# Substitutions at the interface of a minibinder and an SMI1/KNR4 family protein

A loop tyrosine, modelled against several side chains of one binder helix, was the most distinctive residue of the site on the target, an SMI1/KNR4 family protein from Enterococcus. The binder was a 67-residue helical miniprotein. All structures and outcomes were computed, and no affinity was measured.

Target sequence: MRNGMLELTDRVGLDYYFVSLSTEKDSLVIRSLNNYCKPIDKAVKLAEIEELTFGAEGELDFICFDYEEEHYHFIDYGNHLMPFLSDILRPLSVSY

Starting binder sequence: GPMSVADELNEAIKEIPKRRVLKNEYFRKKFQILIQEVLEAESEEAIEKIIEKLKELLKELEEAEKQ

This is the structural model for those sequences.
């Protein structure tokens, strides 16, 4: 489980969420960390993730993907978010 | 009507992640500290103080880009 910032783009626009990330069976679970920030409670089914991309801009690693018409963008600002997400998501990007 | 604290936080952050000057370690660490403060916040007042710090950081970033 890791905490971090999520940049989420939907049909309305782009918003920032402060989240706790965990896994449950076949899903990445994204929940609000506290009651003072914008609320979110998502279960992203790993098999339904699209356009999964791992990248870096300078020393800032990021992971992004699409799920149910929303764009999820995670940047590791030094809080170890990327190792956690890579362990969960990198197996999905390997094709046979 | 008036913006909620959560909405004000979102607006204060919005312009920061895309700034090229965040490649500079000094600014990047300042932003990371503020993100961590949000993650650890236990009151609305704490978030309000962080919002002010984010606005100050944005001014620093904008000034750095003029140089």
């Amino acid at each position: 489980m890791r905490n971090g910032m999520l940049e989420l783009t939907d049909r309305v626009g782009l918003d920032y969420y402060f989240v706790s990330l965990s896994t449950e069976k076949d899903s990445l679970v994204i929940r609000s960390l506290n009651n003072y920030c914008k609320p979110i409670d998502k279960a992203v089914k790993l098999a339904e993730i699209e356009e999964l991309t791992f990248g870096a801009e300078g020393e800032l690693d990021f992971i992004c993907f699409d799920y149910e018409e929303e764009h999820y963008h995670f940047i590791d600002y030094g809080n170890h978010l990327m190792p956690f997400l890579s362990d969960i998501l990198r197996p999905l990007s390997v094709s046979y | 009507g008036p913006m909620s604290v959560a909405d004000e936080l979102n607006e204060a952050i919005k312009e920061i992640p895309k700034r090229r000057v965040l490649k500079n370690e000094y600014f990047r660490k300042k932003f990371q500290i503020l993100i961590q403060e949000v993650l650890e916040a236990e009151s609305e007042e704490a978030i309000e103080k962080i919002i002010e710090k984010l606005k100050e950081l944005l001014k620093e970033l904008e000034e750095a880009e003029k140089q």

In the starting model, that tyrosine, target Y77, met F31, Q32 and I35 of binder helix 2. Helix 1 lay along target strand residues D15, Y16 and F18, and helix 3 reached target Y36. Each mutant was made from, and compared with, the current lead, initially the starting design.

## 1. N10F+Q32F

Binding of the N10F+Q32F mutant was predicted to be weaker than that of the current lead. In helix 1, N10 had hydrogen-bonded to the backbone of target Y16, whereas F10 only packed against target L14, D15 and Y16. In helix 2, F32 added target L60 and G78 to the existing Y77 contact. The extra packing may not have repaid the lost hydrogen bond, but the substitutions were not separated. Neither was kept.

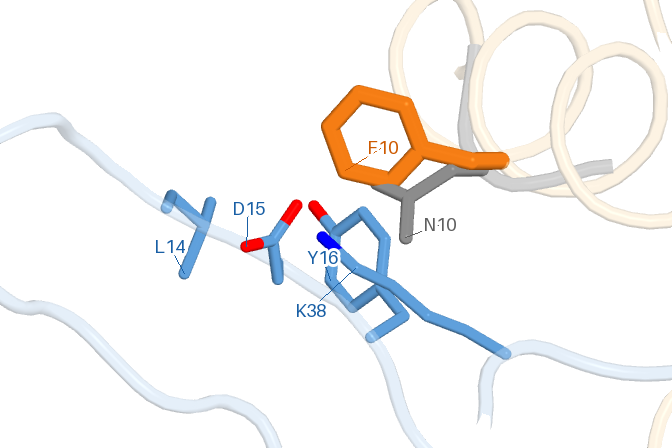
N10F beside target L14, D15, Y16 and K38, with the old side chain in gray, the new one in orange and target residues in blue. Only one of the repeated predictions is pictured each time, with dashes for its possible hydrogen bonds; some don't hold up in repeat predictions, and the text doesn't count them.

## 2. P17K

The P17K mutant, built from the current lead, was the stronger predicted binder. Proline in helix 1 had simply rested against target Y16. Lysine preserved that contact and hydrogen-bonded to target Y77, while binder Q36 gained a bond to the Y77 backbone. A long side chain with a polar tip probably suited the space between the two tyrosines, and removing proline may also have steadied the helix. P17K was carried forward.

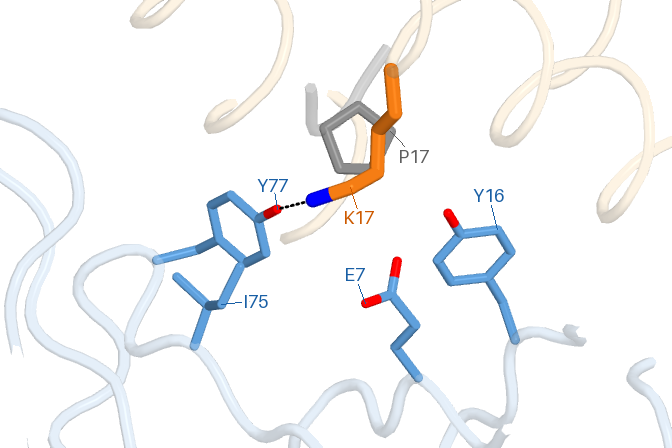
P17K with target E7, Y16, I75 and Y77.

## 3. L9F+S43D

L9F+S43D amounted to a downgrade in predicted binding. In helix 1, F9 kept the leucine's contact with target F18 and added C37. Loop position 43 only grazed target Y36, as serine or aspartate. Binder K17 gained a salt bridge to target E7, but binder K14 lost its bond to the backbone of target L14. The larger ring may have displaced helix 1, although neither substitution was tested alone. Both were dropped.

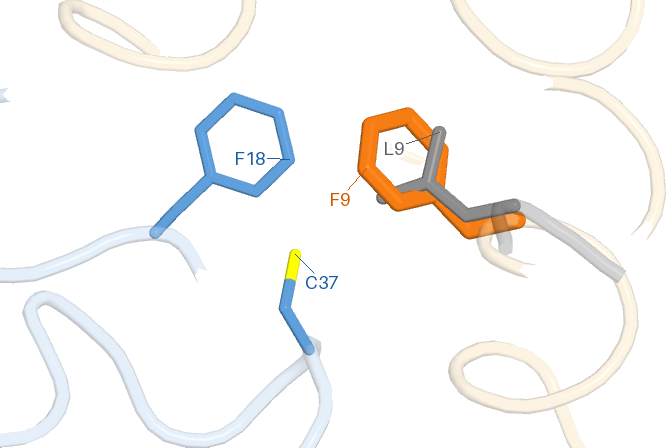
L9F with target F18 and C37.

## 4. L39N

L39N was computed to be unfavorable for binding. In helix 2, leucine had packed against target N3, G4, F18 and L33; asparagine reached only L33. The bond from binder Q36 to the target Y77 backbone also disappeared. A shorter, polar side chain appeared poorly matched to this partly hydrophobic patch, and L39 was retained.

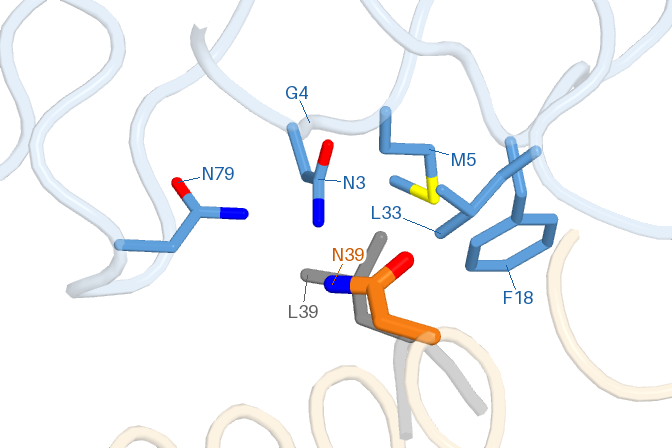
L39N with target N3, G4, M5, F18, L33 and N79.

## 5. A6I

In the model, A6I moved binding downward from the current lead. Alanine in helix 1 had touched only target C37, and isoleucine added Y36 and K38. Binder K17 again paired with target E7, but binder K14 lost its interactions with target L14 and D15. Added bulk against the target loop may have shifted the helix. The substitution was discarded.

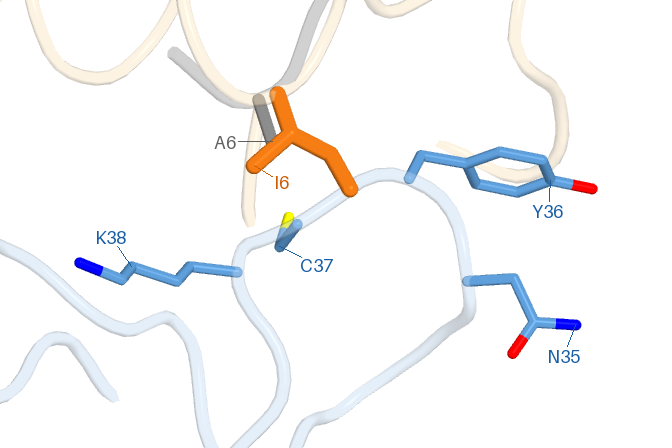
A6I with target N35, Y36, C37 and K38.

## 6. A6L+L39E

Predicted affinity after A6L+L39E turned out far lower. L6 spread from target C37 onto Y36 and K38. E39 kept target N3 and L33 and hydrogen-bonded to N79, but gave up G4 and F18. Crowding at position 6 and a charge in the hydrophobic patch were both plausible causes, which this mutant could not distinguish. The lead was unchanged.

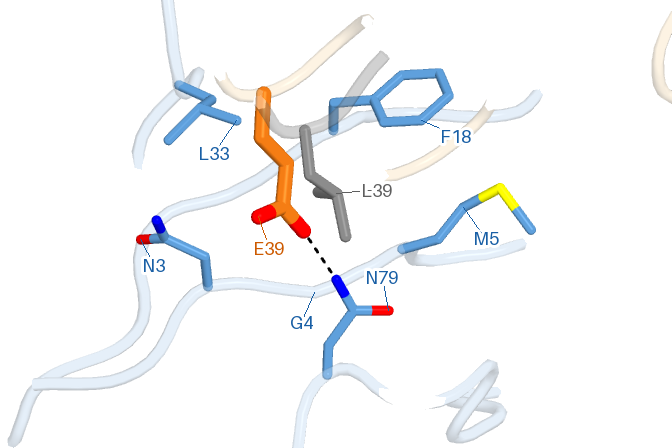
L39E with target N3, G4, M5, F18, L33 and N79.

## 7. L39A

The L39A mutant was predicted to bind more weakly than the current lead. Alanine abandoned target N3, G4 and F18 and scarcely reached L33, although the backbone of binder V38 gained a hydrogen bond to target N34. Together with the asparagine result, this suggested that position 39 needed the reach of leucine as well as its nonpolar character. Leucine stayed.

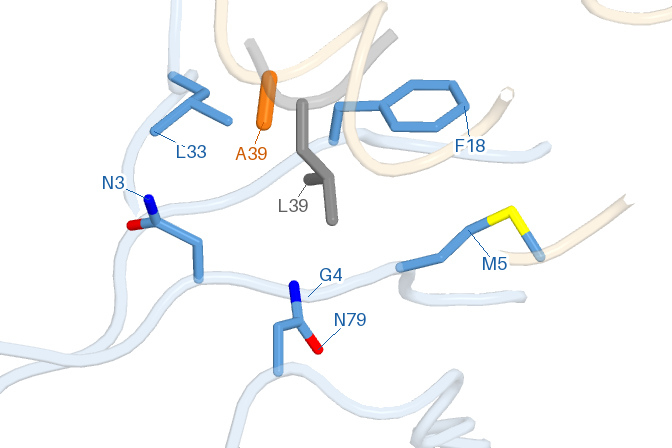
L39A with target N3, G4, M5, F18, L33 and N79.

## 8. K14R

Made from the current lead, the K14R mutant emerged as the stronger binder in the model. Lysine in helix 1 had bonded to the target L14 backbone, formed a salt bridge with D15 and packed against Y16. Arginine kept only the salt bridge, and binder K17 gained one with target E7. The guanidinium group may have paired better with aspartate, but the contacts did not settle the cause, since the E7 bridge had also appeared in unsuccessful mutants. K14R joined P17K in the lead.

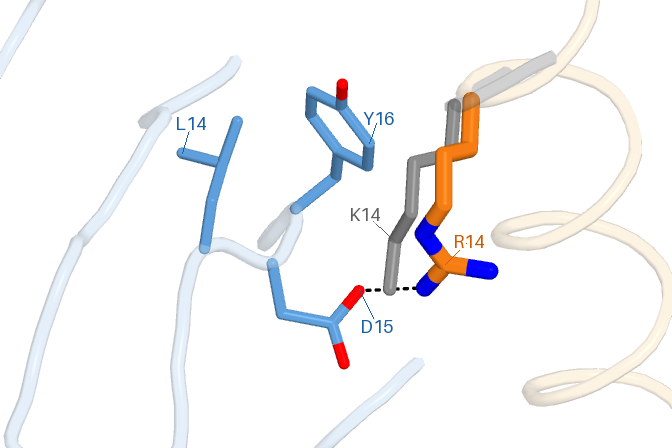
K14R with target L14, D15 and Y16.

## 9. R14K+K17F

R14K+K17F was a predicted downgrade to binding. The restored lysine at binder position 14 packed against target Y16 without bridging to D15. F17 lay against target M5 and Y16 but could not reproduce the polar links to E7 and Y77. Binder L39 also lost target F18 and L33. Exchanging charge pairs for packing probably hurt, although the cost could not be divided between the substitutions. Neither was adopted.

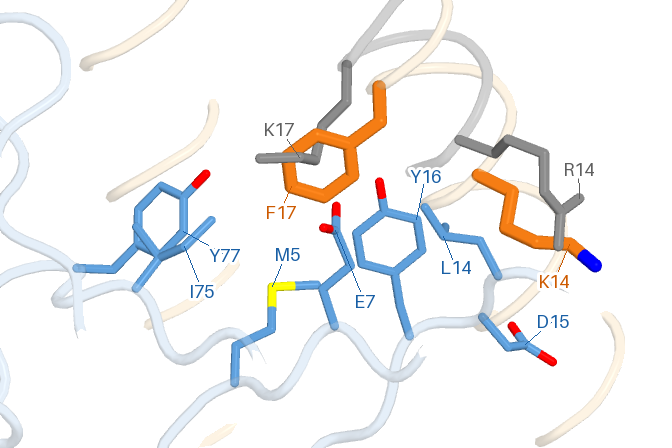
R14K+K17F with target M5, E7, L14, D15, Y16, I75 and Y77.

## 10. I13A

The computed effect of I13A on binding was strongly unfavorable. Isoleucine in helix 1 had packed against target Y16 and F18, whereas alanine only brushed M5 and F18. Binder K17 lost its bond to target Y77, and binder L39 lost F18 and L33. I13 therefore appeared to fill a central hydrophobic space and help seat both helices. It was retained.

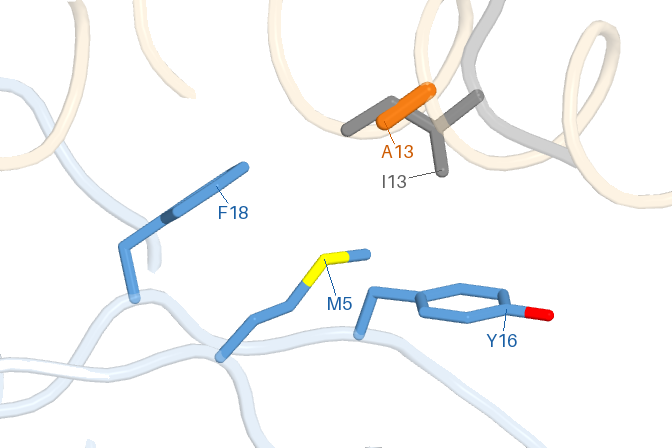
I13A with target M5, Y16 and F18.

## 11. Q32M+Q36N

With Q32M+Q36N, modelled binding moved upward relative to the current lead. In helix 2, M32 gave up glutamine's hydrogen bond to the target Y77 backbone but packed against both Y77 and L60. N36 preserved that position's own bond to the same backbone. Binder L22 gained target E57 and L60, binder R28 bonded to the target G58 backbone, and binder E25 was no longer close to the like-charged target E59.

Flexible, nonpolar methionine plausibly suited the surface between L60 and Y77, but neither substitution could be credited individually. Both were carried forward.

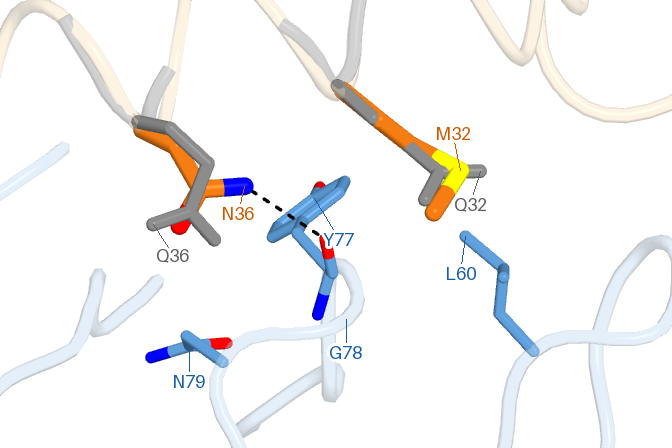
Q32M+Q36N with target L60, Y77, G78 and N79.

## 12. K17R+F31M

Affinity following K17R+F31M was predicted to be lower. R17 reproduced lysine's links to target E7 and Y77, and M31 in helix 2 still packed against Y77. The recently gained contacts of binder L22, and the bond from binder R28 to target G58, were lost. Methionine may have matched the tyrosine less well than an aromatic ring did, but the contacts identified no clear cause. The pair was rejected.

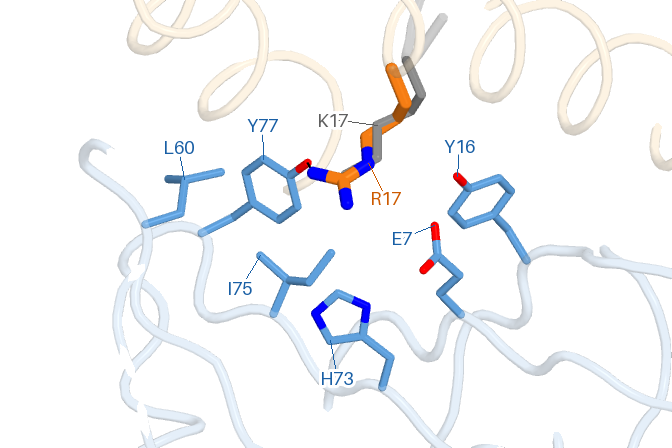
K17R with target E7, Y16, L60, H73, I75 and Y77.

## 13. S43W+E44F

For the S43W+E44F mutant, computed binding fell below that of the current lead. W43 in the loop made no more than serine's marginal contact with target Y36, and F44 in helix 3 packed against Y36 as glutamate had. The large rings thus found no new partners. Binder E25 again approached target E59, and the same L22 and R28 contacts vanished, distant changes with no evident local explanation. Neither substitution was kept.

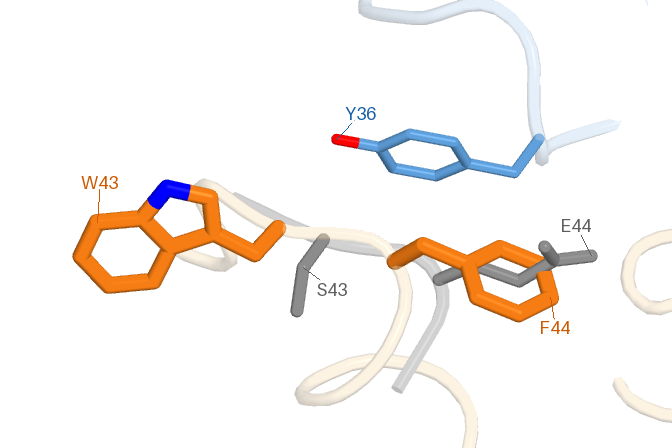
S43W+E44F with target Y36.

## 14. V38T

The V38T mutant, derived from the current lead, was predicted to be neither stronger nor weaker. Threonine in helix 2 packed against target F18 as valine had, and only the packing of binder R28 against target E59 was lost. The similar branched shape probably preserved the fit despite the added hydroxyl. V38 remained in the lead.

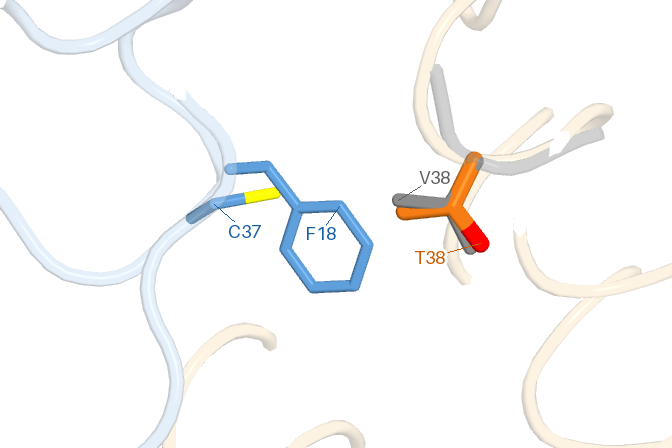
V38T with target F18 and C37.

## 15. A6L

A6L alone represented a large downgrade in predicted binding. Leucine added target K38 to alanine's C37 contact, while binder L22 lost its packing, binder R28 lost its G58 bond and binder E25 neared target E59. Every enlargement of position 6 had fared badly, suggesting that the target loop left little room. A6L might thus have accounted for much of the loss in mutant 6, although the lead had since changed. Alanine was kept.

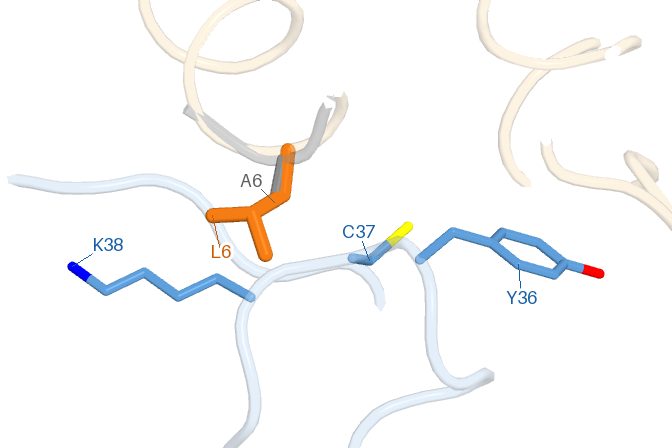
A6L with target Y36, C37 and K38.

## 16. I35L

I35L was markedly unfavorable for modelled binding. Both isomers packed against target M5, F18 and Y77 from helix 2. The L22 contacts and the R28 bond to target G58 disappeared, but they had also done so in milder failures, so the contacts did not explain the size of the loss. The space may have required isoleucine's branching close to the backbone. I35 was retained.

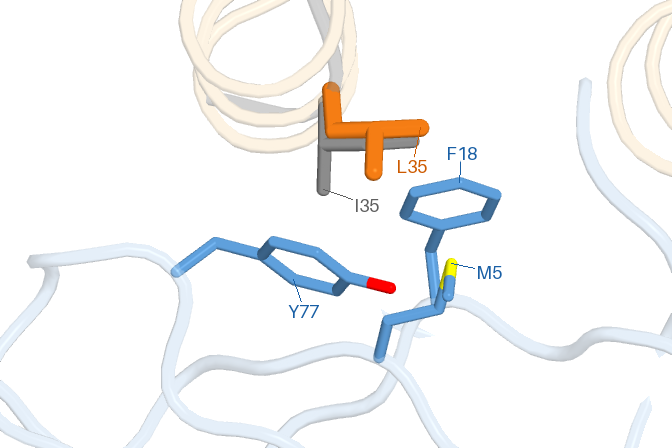
I35L with target M5, F18 and Y77.

## 17. F31V

According to the model, F31V shifted binding downward. Phenylalanine had packed against target Y77, whereas valine made no consistent target contact. Binder R14 gained packing against target Y16 but came near the like-charged target K38, and the same L22 and R28 contacts were absent. Valine was probably too short to reach the tyrosine, and F31 stayed.

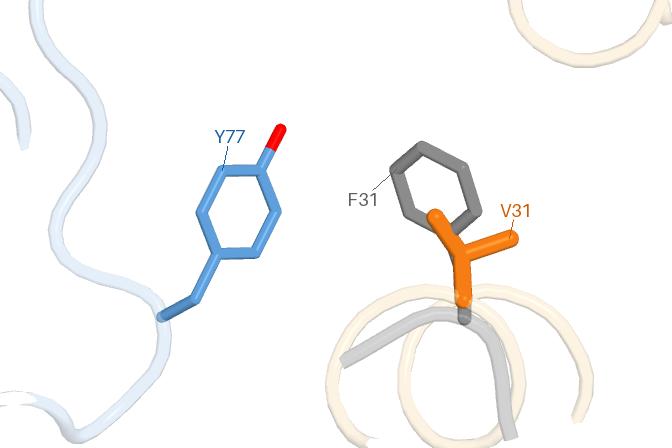
F31V with target Y77.

## 18. R28Y

Predicted affinity after R28Y was essentially unchanged. Arginine in helix 2 had formed a salt bridge with target E59, bonded to the G58 backbone and packed along G58 to L60. Tyrosine hydrogen-bonded to and packed against E59 alone, which apparently sufficed. Binder L22 lost its contacts and binder E25 neared target E59 here too, so those recurring changes were doubtful explanations for earlier losses. R28 was kept.

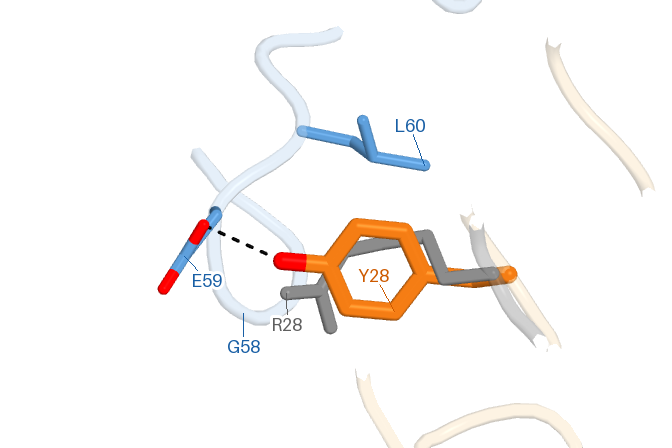
R28Y with target G58, E59 and L60.

## Final design and preferences of the target

The best design was mutant 11, which carried K14R+P17K+Q32M+Q36N. It was predicted to bind far better than the starting design, with a confidently modelled interface.

Final binder sequence: GPMSVADELNEAIREIKKRRVLKNEYFRKKFMILINEVLEAESEEAIEKIIEKLKELLKELEEAEKQ

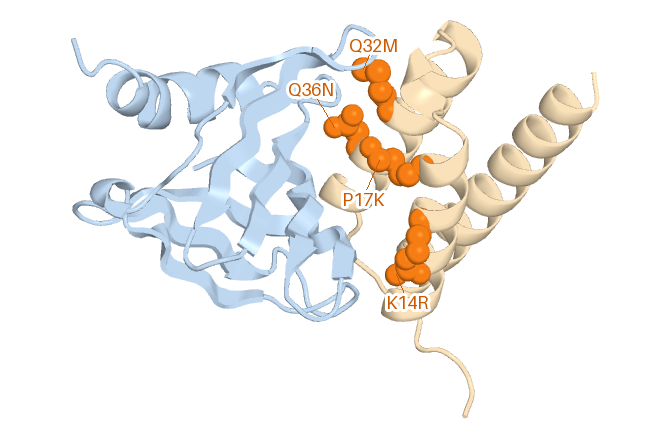
The final complex, with the target in pale blue, the binder in pale orange and side chains that differ from the start as orange spheres.

The predictions favored a closely fitted hydrophobic center: binder I13 against target Y16 and F18, I35 against target M5, F18 and Y77, and L39 against target F18 and L33. Around target Y77, they favored phenylalanine at binder position 31 and the combination of M32 with a backbone-bonding N36. Along helix 1, they favored positive side chains facing the target's acids, with R14 at D15 and K17 at E7 and Y77. Binder positions 28 and 38 tolerated tyrosine and threonine, respectively, without gain.

The predictions argued most strongly against leucine in place of binder A6 or I35, and against truncating I13. They also disfavored isoleucine at position 6, a short or polar residue at 39 and valine at 31. Every mutant that paired a new aromatic ring with another substitution had weaker predicted binding, even where it added contacts. Overall, the modelled site favored exact shape at its center and complementary charge at its edge over added bulk.